# Fitting a helical minibinder to a Sphingomonas DUF3617 protein

The target was a DUF3617 domain-containing protein from Sphingomonas, possibly a single domain of it, and the starting design was a 65-residue minibinder with three helices.

Target: MRRILLVAAAALPLGGCQSAAEKQAAETGEIHATDVDSAQVTRLMKAAREKTALKPGLWRLQIAIQSAELGDVSPDVRAAQDEAIRKQARDTTACRTEKELKPLDLEQLEKAAGTCRFARYELAGGRIDADITCKKEGAPATHIRAAGTSSPTGFDILLSQQNGLKGQPGYLAFKVQATGKRLGECAAAG

Starting design: MSEEKKKLKKAYKILGTGIFFFAMEFPLDAETATDLYEDLLKIIGYEDIEEFVEEFKEFLEELFS

Backbone model:
């Protein structure tokens, strides 16, 4: 009984309620997390924001699908898919504000994908490596990997997604390369 | 909505999960993210996708508002 009271009293310590990992993220911008949920990653991303946030300004985005696979298809269908992939690259330039660049709550991902668990979320030395599995009742598990470089002025990320397992119903896989580069200030509005 | 259509709707939403994650982590504008989603659906050969593309766009626009 005395230990229960001490635990309750210890729940009042140290204003801020910030974990050691969150404090490291705030001080260094680095995240080194394994086997965590989306709420924990959201807290770490928010803590790291001052060091890692993308800068507002004029951004060039280059997006290209690298591969897409849906079950077994004939060689002719696969060749047509490969040709379409080679032709679909996109290159856009847009002004991005601080509000538009603010990281969103990753728990919103769970509304679409179900419960998510991060085997890894690493952000350090200008590199990011996120490895996520999400499960929604009645659907194949979704595995997402996002890895590459990331800084306040640029990123170069390979996004990989796999739904289900190859050879099973509902299997789907794709890879997208995404590159962003801050070009400078947006044009003055006057 | 038929059971087959309900299964397709769930599958199309799950397809968009990584694009949602990417848009949330490295904010894409809603138009670019929607175009990528549509390109993926077309490349894998899904048909009758217009409803799902519009629903995806509306979700992103609400999310970014």
């Amino acid at each position: 009984m005395r230990r229960i009271l001490l635990v309750a009293a210890a729940a009042l310590p140290l204003g801020g309620c910030q974990s050691a990992a969150e404090k490291q993220a705030a001080e260094t911008g680095e995240i080194h997390a394994t086997d965590v949920d989306s709420a924990q990653v959201t807290r770490l991303m928010k803590a790291a924001r001052e060091k890692t946030a993308l800068k507002p300004g004029l951004w060039r985005l280059q997006i290209a699908i690298q591969s897409a696979e849906l079950g077994d298809v004939s060689p002719d269908v696969r060749a047509a898919q490969d040709e379409a992939i080679r032709k679909q690259a996109r290159d856009t330039t847009a002004c991005r504000t601080e509000k538009e660049l603010k990281p969103l709550d990753l728990e919103q991902l769970e509304k679409a994908a179900g419960t998510c668990r991060f085997a890894r979320y690493e952000l350090a030395g200008g590199r990011i490596d996120a490895d996520i599995t999400c499960k929604k009742e009645g659907a194949p598990a979704t595995h997402i990997r996002a890895a590459g470089t990331s800084s306040p002025t640029g990123f170069d990320i390979l996004l990989s997604q796999q739904n289900g397992l190859k050879g099973q119903p509902g299997y789907l896989a794709f890879k997208v390369q995404a590159t962003g580069k801050r070009l400078g200030e947006c044009a003055a509005a006057g | 909505m038929s059971e087959e259509k309900k299964k397709l709707k769930k599958a199309y939403k799950i397809l968009g999960t990584g694009i949602f994650f990417f848009a949330m982590e490295f904010p894409l504008d809603a138009e670019t993210a929607t175009d990528l989603y549509e390109d993926l659906l077309k490349i894998i050969g899904y048909e009758d996708i217009e409803e799902f593309v519009e629903e995806f766009k509306e979700f992103l626009e609400e999310l970014f508002s």

Every structure and binding effect described here was computed, not measured.

The binder's first helix laid Phe21, Phe22 and Met24 against hydrophobic residues from the target's strands and a neighboring helix, while its backbone hydrogen-bonded to target Gln161. In the following loop, Phe26 and Pro27 extended the contact. The second helix set Leu36, Leu40 and Ile43 around target Ile65, with Asp35 and Asp39 forming salt bridges to target Arg90. The third helix touched target Leu104 and Gln108.

Each round made substitutions in the binder and compared the result with the parent, the best design up to then.

## Round 1: Lys10Glu, Glu25Asp, Leu40Phe

Glutamate went in place of Lys10, which grazed target Gly138; aspartate in place of Glu25, which hydrogen-bonded to target Tyr121; and phenylalanine in place of Leu40, which rested on target Ile65 and Phe174.

Predicted affinity decreased. Glu10 paired with target Lys136 and Phe40 reached further, but Asp25 lost the hydrogen bond, probably being too short. The binder's Asp35 also lost its salt bridge.

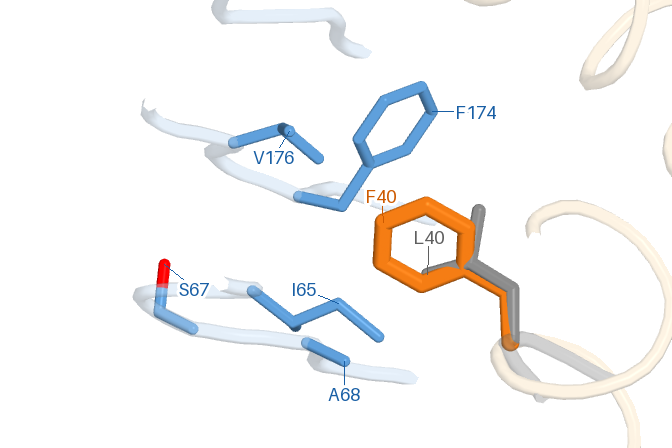
Phenylalanine in place of Leu40 near target Ile65 and Phe174, with the old side chain gray, the new one orange and target residues blue. The close-ups each come from a single predicted structure, whose polar contacts are dashed; a bond that most other predictions lack is treated as absent in the text.

## Round 2: Ile19Val, Glu25Ile, Leu36Phe

Valine replaced Ile19, which brushed target Leu159; isoleucine replaced Glu25, the partner of target Tyr121; and phenylalanine replaced Leu36, which lay on target Ile63, Ile65 and Val176.

The calculation disfavored this variant. Phe36 kept leucine's neighbors and Val19 remained marginal. Isoleucine cannot hydrogen-bond to Tyr121, a plausible source of the loss.

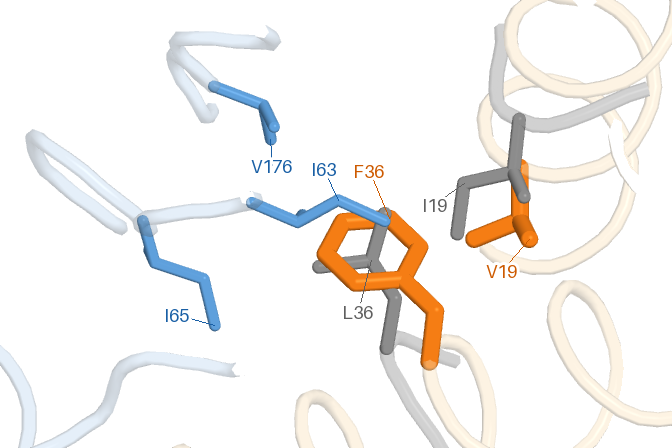
Phenylalanine in place of Leu36 and valine in place of Ile19, with target Ile63, Ile65 and Val176.

## Round 3: Glu25Tyr, Leu36Ala, Ile43Val

Tyrosine took the place of Glu25, beside target Met45 and Tyr121, and alanine that of Leu36, on the target's strands. Valine replaced Ile43, nestled among target Ile65, Gln81, Ala84 and Ile85.

The variant was inferior by the score and could not be placed reliably on the target. Shrinking two hydrophobic side chains may have hollowed out the second helix's contact.

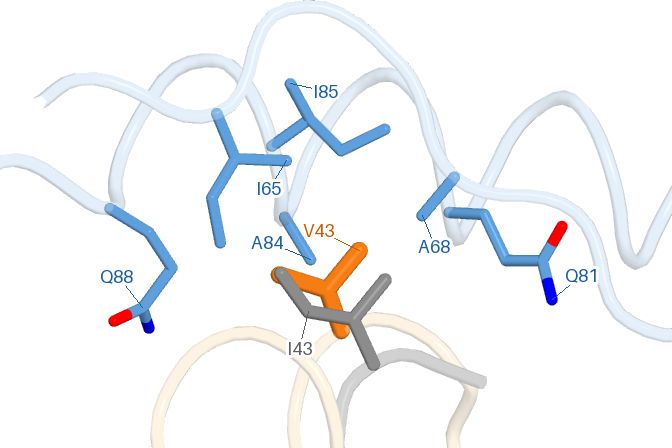
Valine in place of Ile43, with target Ile65, Gln81, Ala84 and Ile85.

## Round 4: Lys10Arg, Leu28Asn, Ile43Val

This round put arginine in place of Lys10, near target Gly138; asparagine in place of Leu28, loosely against target Leu61 and Ile63; and valine again in place of Ile43, by target Ile65 and Ile85.

Predicted affinity was lower. Arg10 and Asn28 gained hydrogen bonds to the target's backbone, but Val43 retained only Ile85. Exposed hydrogen bonds, which compete with water, may not have repaid the lost packing.

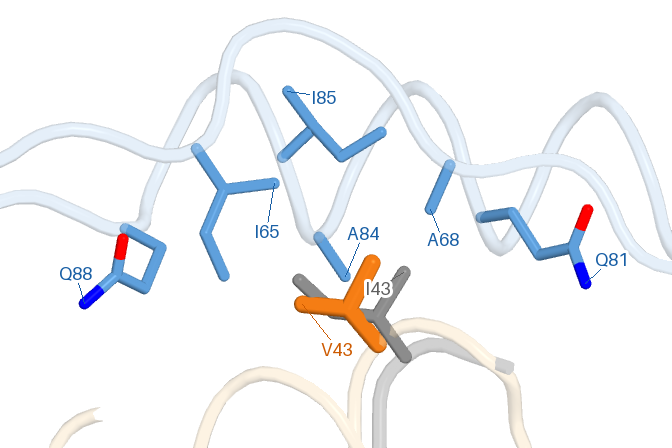
Valine in place of Ile43, shown beside target Ile65, Ile85 and Gln88.

## Round 5: Lys10Ile, Leu15Ala, Leu63Ile

Isoleucine replaced both Lys10, at the rim by target Gly138, and Leu63, against target Gln108. Alanine replaced Leu15, which touched target Leu172 and Phe174.

The modelled interface improved, and this design became the parent. Ile10 settled against target Ala139, Ala15 kept the backbone hydrogen bond to target Gln161, and Ile63 kept its contact. A nonpolar rim contact or reduced crowding could have helped, but the substitutions were not tested separately.

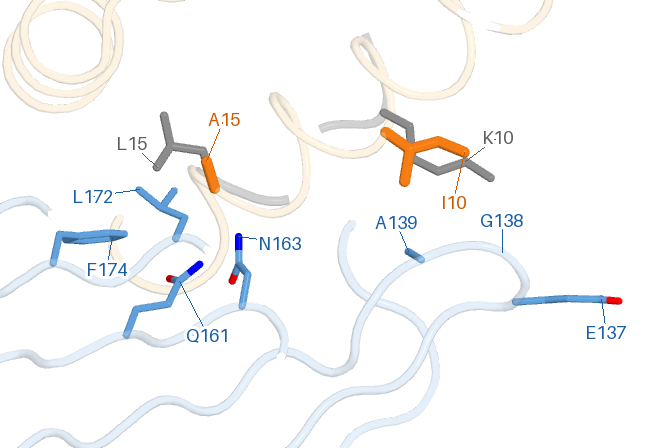
Alanine in place of Leu15 and isoleucine in place of Lys10, with target Ala139, Gln161 and Leu172.

## Round 6: Phe21Ile, Glu25Lys, Leu40Met

Isoleucine went in place of Phe21, surrounded by target Leu106, Leu109, Phe118 and Ile132. Lysine replaced Glu25, bonded to target Tyr121, and methionine replaced Leu40, on target Phe174.

Predicted affinity fell sharply. Met40 kept its contact, but Ile21 reached only target Leu109 and Ile144, and Lys25 lost Tyr121. An underfilled pocket and a missing hydrogen bond probably both contributed.

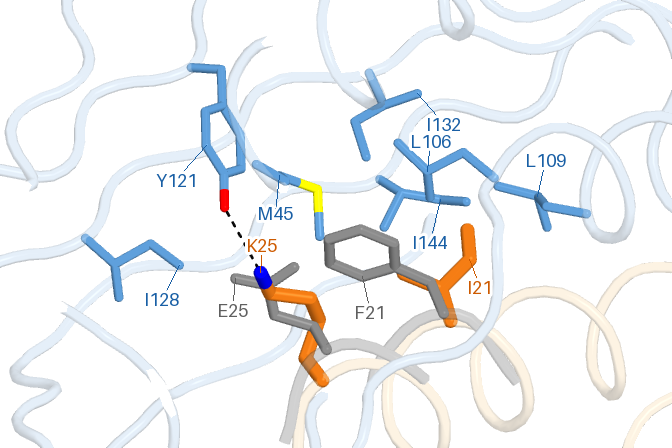
Isoleucine in place of Phe21 and lysine in place of Glu25, with target Leu109, Tyr121 and Ile132.

## Round 7: Asp35Ser, Leu40Lys, Ile43Met

Serine replaced Asp35, the salt-bridge partner of target Arg90; lysine replaced Leu40, on target Phe174; and methionine replaced Ile43, between target Ile65 and Ile85.

By the score this was far inferior, and no dependable binding arrangement emerged. Removing a charge pair while pushing lysine toward a hydrophobic surface was likely costly.

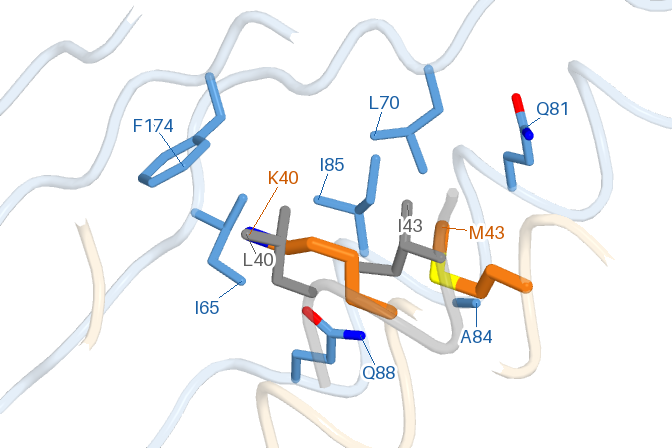
Methionine in place of Ile43 and lysine in place of Leu40, with target Ile65, Ile85 and Phe174.

## Round 8: Ala11Ser, Phe22Leu

Serine went in place of Ala11, which skimmed target Asn163, and leucine in place of Phe22, which contacted target Ile157, Leu159 and Ala178.

The calculation favored the pair, and both were carried forward. Ser11 hydrogen-bonded to target Asn163 and the backbone of Gly170, while Leu22 stayed on Leu159 and Ala178. The small hydroxyl seems well matched to this polar edge, although leucine may share the credit.

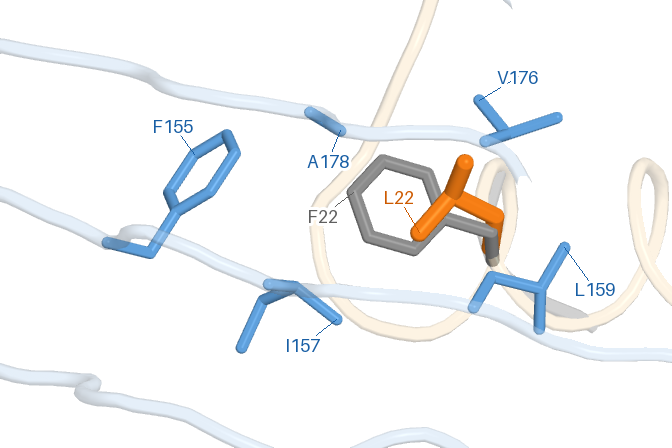
Leucine in place of Phe22, with target Ile157, Leu159 and Ala178.

## Round 9: Leu22Gly, Leu28Glu, Leu36Phe

Glycine replaced Leu22, on target Leu159 and Ala178; glutamate replaced Leu28, now against target Leu61 and Ile63; and phenylalanine replaced Leu36, on target Ile65 and Val176.

The modelled interface deteriorated severely, leaving the binder's position uncertain. Glycine removes a side chain and destabilizes helices, and glutamate suits a nonpolar patch poorly, so either could be responsible.

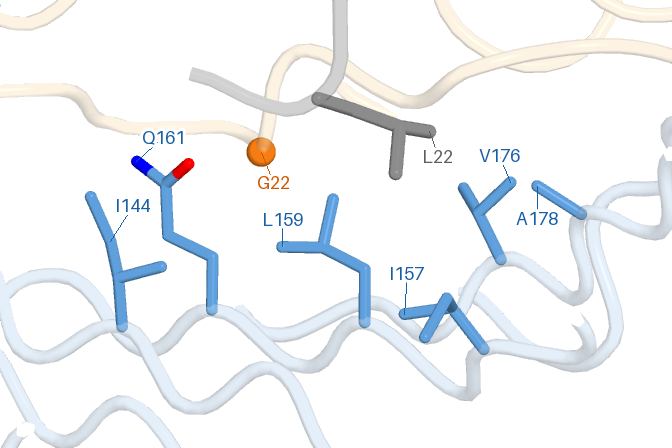
Glycine in place of Leu22 near target Leu159 and Ala178, with the variant laid onto the parent's pose.

## Round 10: Phe26Tyr, Ile43Asp

Tyrosine took the place of Phe26, which lay on target Ile128, Phe155 and Ile157, and aspartate that of Ile43, beside target Ile65, Ala84 and Ile85.

Predicted affinity dropped. Tyr26 hydrogen-bonded to target Ser150 but left Ile128, and Asp43 bonded to target Gln88 but lost Ile65 and Ala84. As in round 4, polar gains apparently did not offset lost packing.

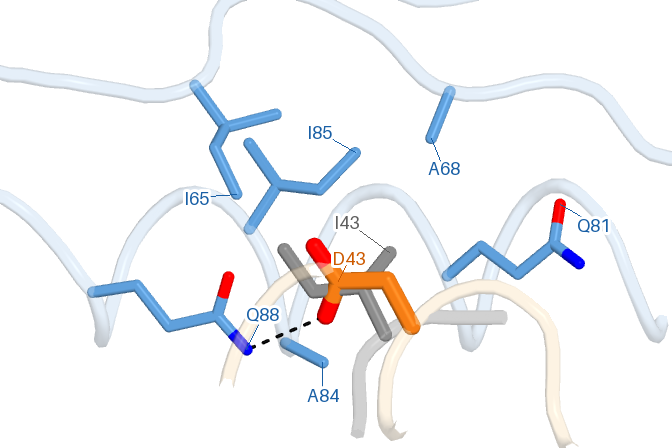
Aspartate in place of Ile43, with target Ile65, Ile85 and Gln88.

## Round 11: Phe26Asp, Leu40Asn

Aspartate replaced Phe26, against target Phe155 and Ile157, and asparagine replaced Leu40, against target Phe174.

The calculation strongly disfavored the result and gave no trustworthy placement. Both sites are hydrophobic, so short polar side chains would probably shed water there with little in return.

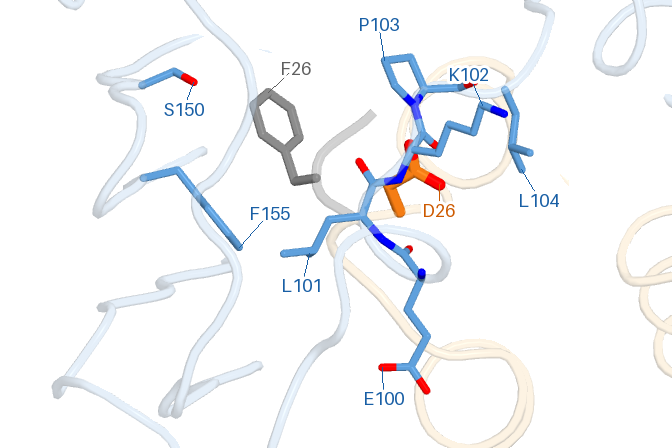
Aspartate in place of Phe26 near target Leu104 and Phe155, with the variant laid onto the parent's pose.

## Round 12: Phe21Met, Leu22Lys

Methionine went in place of Phe21, in the target pocket lined by Leu106, Phe118 and Ile132, and lysine in place of Leu22, on target Leu159 and Ala178.

Predicted affinity was much lower. Met21 kept Ile132 but lost Leu106 and Phe118, and Lys22 touched only Leu159. The pocket likely prefers a broad ring, and the adjoining surface an uncharged partner.

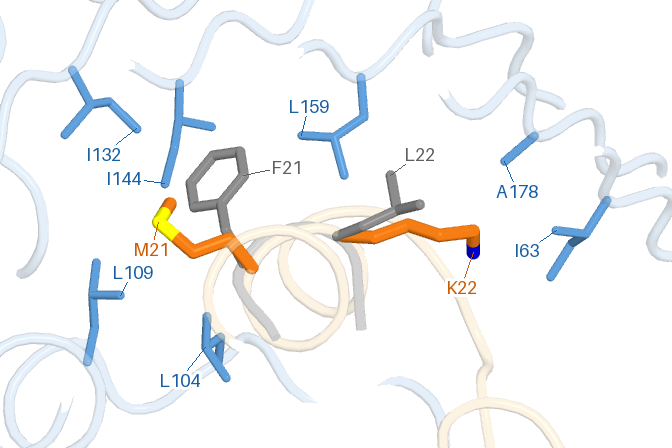
Methionine in place of Phe21 and lysine in place of Leu22, with target Leu109, Ile132 and Leu159.

## Round 13: Leu8Val, Ile14Leu, Phe64Gln

Valine replaced Leu8, which touched target Leu70; leucine replaced Ile14, which lay against target Asn163; and glutamine replaced Phe64, on target Leu104.

Predicted affinity increased, making this the new parent. Val8 met target Pro169, Leu14 kept the backbone bond to target Gln161, and Gln64 made only slight contact. The binder's Tyr12 and Ala15 gained target Leu172, while its Phe20 and Phe21 lost target Leu109. These mixed changes do not clearly explain the gain.

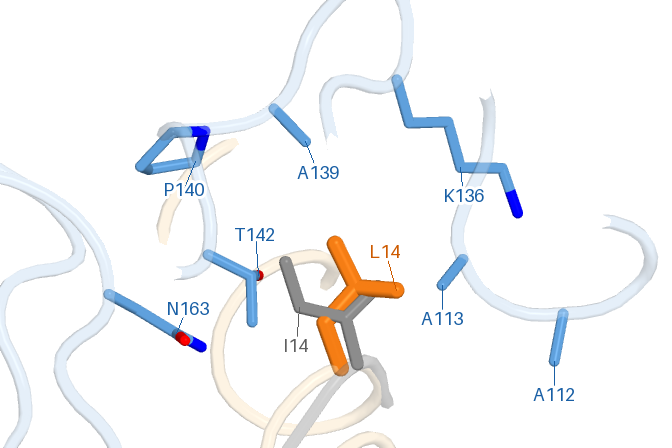
Leucine in place of Ile14, with target Ala139, Thr142 and Asn163.

## Round 14: Glu4Ala, Leu28Arg, Asp29Leu

Alanine replaced Glu4, on target Pro169; arginine replaced Leu28, on target Leu61 and Ile63; and leucine replaced Asp29, which grazed target Arg96.

The variant proved inferior by the score. Ala4 kept its contact, and Arg28 and Leu29 touched more of the target. However, Arg28 sat close to the like-charged Arg96, and the binder's Pro27 lost its backbone bond to that residue. Repulsion may have outweighed the added contact.

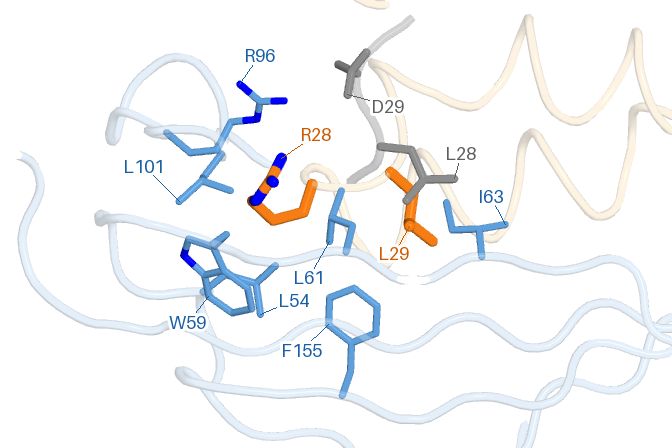
Arginine in place of Leu28 and leucine in place of Asp29, with target Leu61, Arg96 and Phe155.

## Round 15: Ala15Leu, Met24Ile, Phe26Met

Leucine returned in place of Ala15, on target Leu172. Isoleucine replaced Met24, which spanned target Leu104 to Leu109, and methionine replaced Phe26, on target Ile128, Phe155 and Ile157.

The modelled interface deteriorated. Leu15 added target Phe174, but Ile24 lost Leu109 and a backbone hydrogen bond with Leu104, while Met26 lost Ile128 and Ile157. Side-chain shape, beyond hydrophobicity alone, probably mattered.

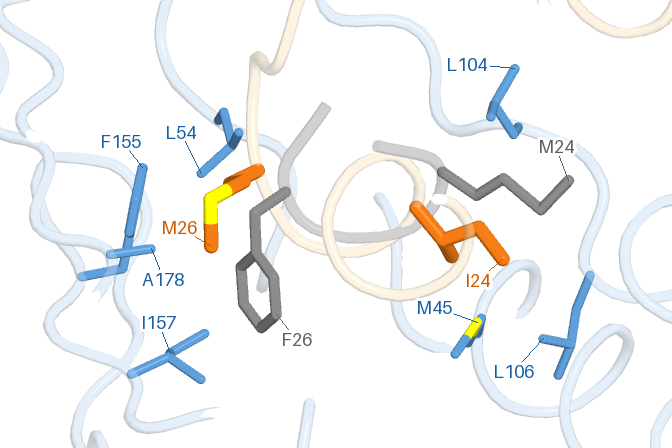
Isoleucine in place of Met24 and methionine in place of Phe26, with target Leu104, Leu106 and Phe155.

## The final design

The best design came from round 13 and carried the substitutions of rounds 5, 8 and 13. It was far superior to the start by the score, and its interface was predicted with confidence.

Final design: MSEEKKKVKISYKLAGTGIFFLAMEFPLDAETATDLYEDLLKIIGYEDIEEFVEEFKEFLEEIQS

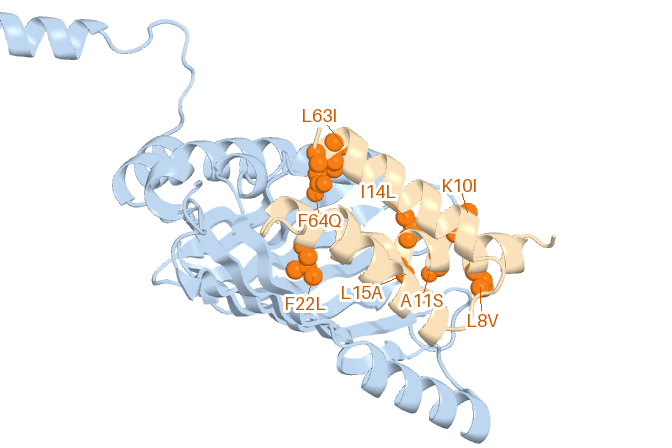
The final complex, with the target pale blue, the binder pale orange and side chains that differ from the start as orange spheres.

## What this target wants

Because substitutions came in groups, preferences at single positions are inferences. The predictions favor a hydrophobic center on the binder: phenylalanine at 21 and 26, leucine at 22, and methionine at 24. They also favor aliphatic side chains at 28, 36, 40 and 43, covering the target's surface from Leu61 and Ile65 to Ile85 and Phe174.

Around this center, the favored designs kept the binder's Glu25 bonded to target Tyr121, its Asp35 and Asp39 paired with target Arg90, and its first-helix backbone bonded to target Gln161. The gains came with modest changes, including isoleucine at 10, serine at 11 and alanine at 15.

The predictions argue against charged or short polar residues on the hydrophobic patches, smaller side chains at 21 or 43, positive charge beside target Arg96, and giving up packing for a new hydrogen bond.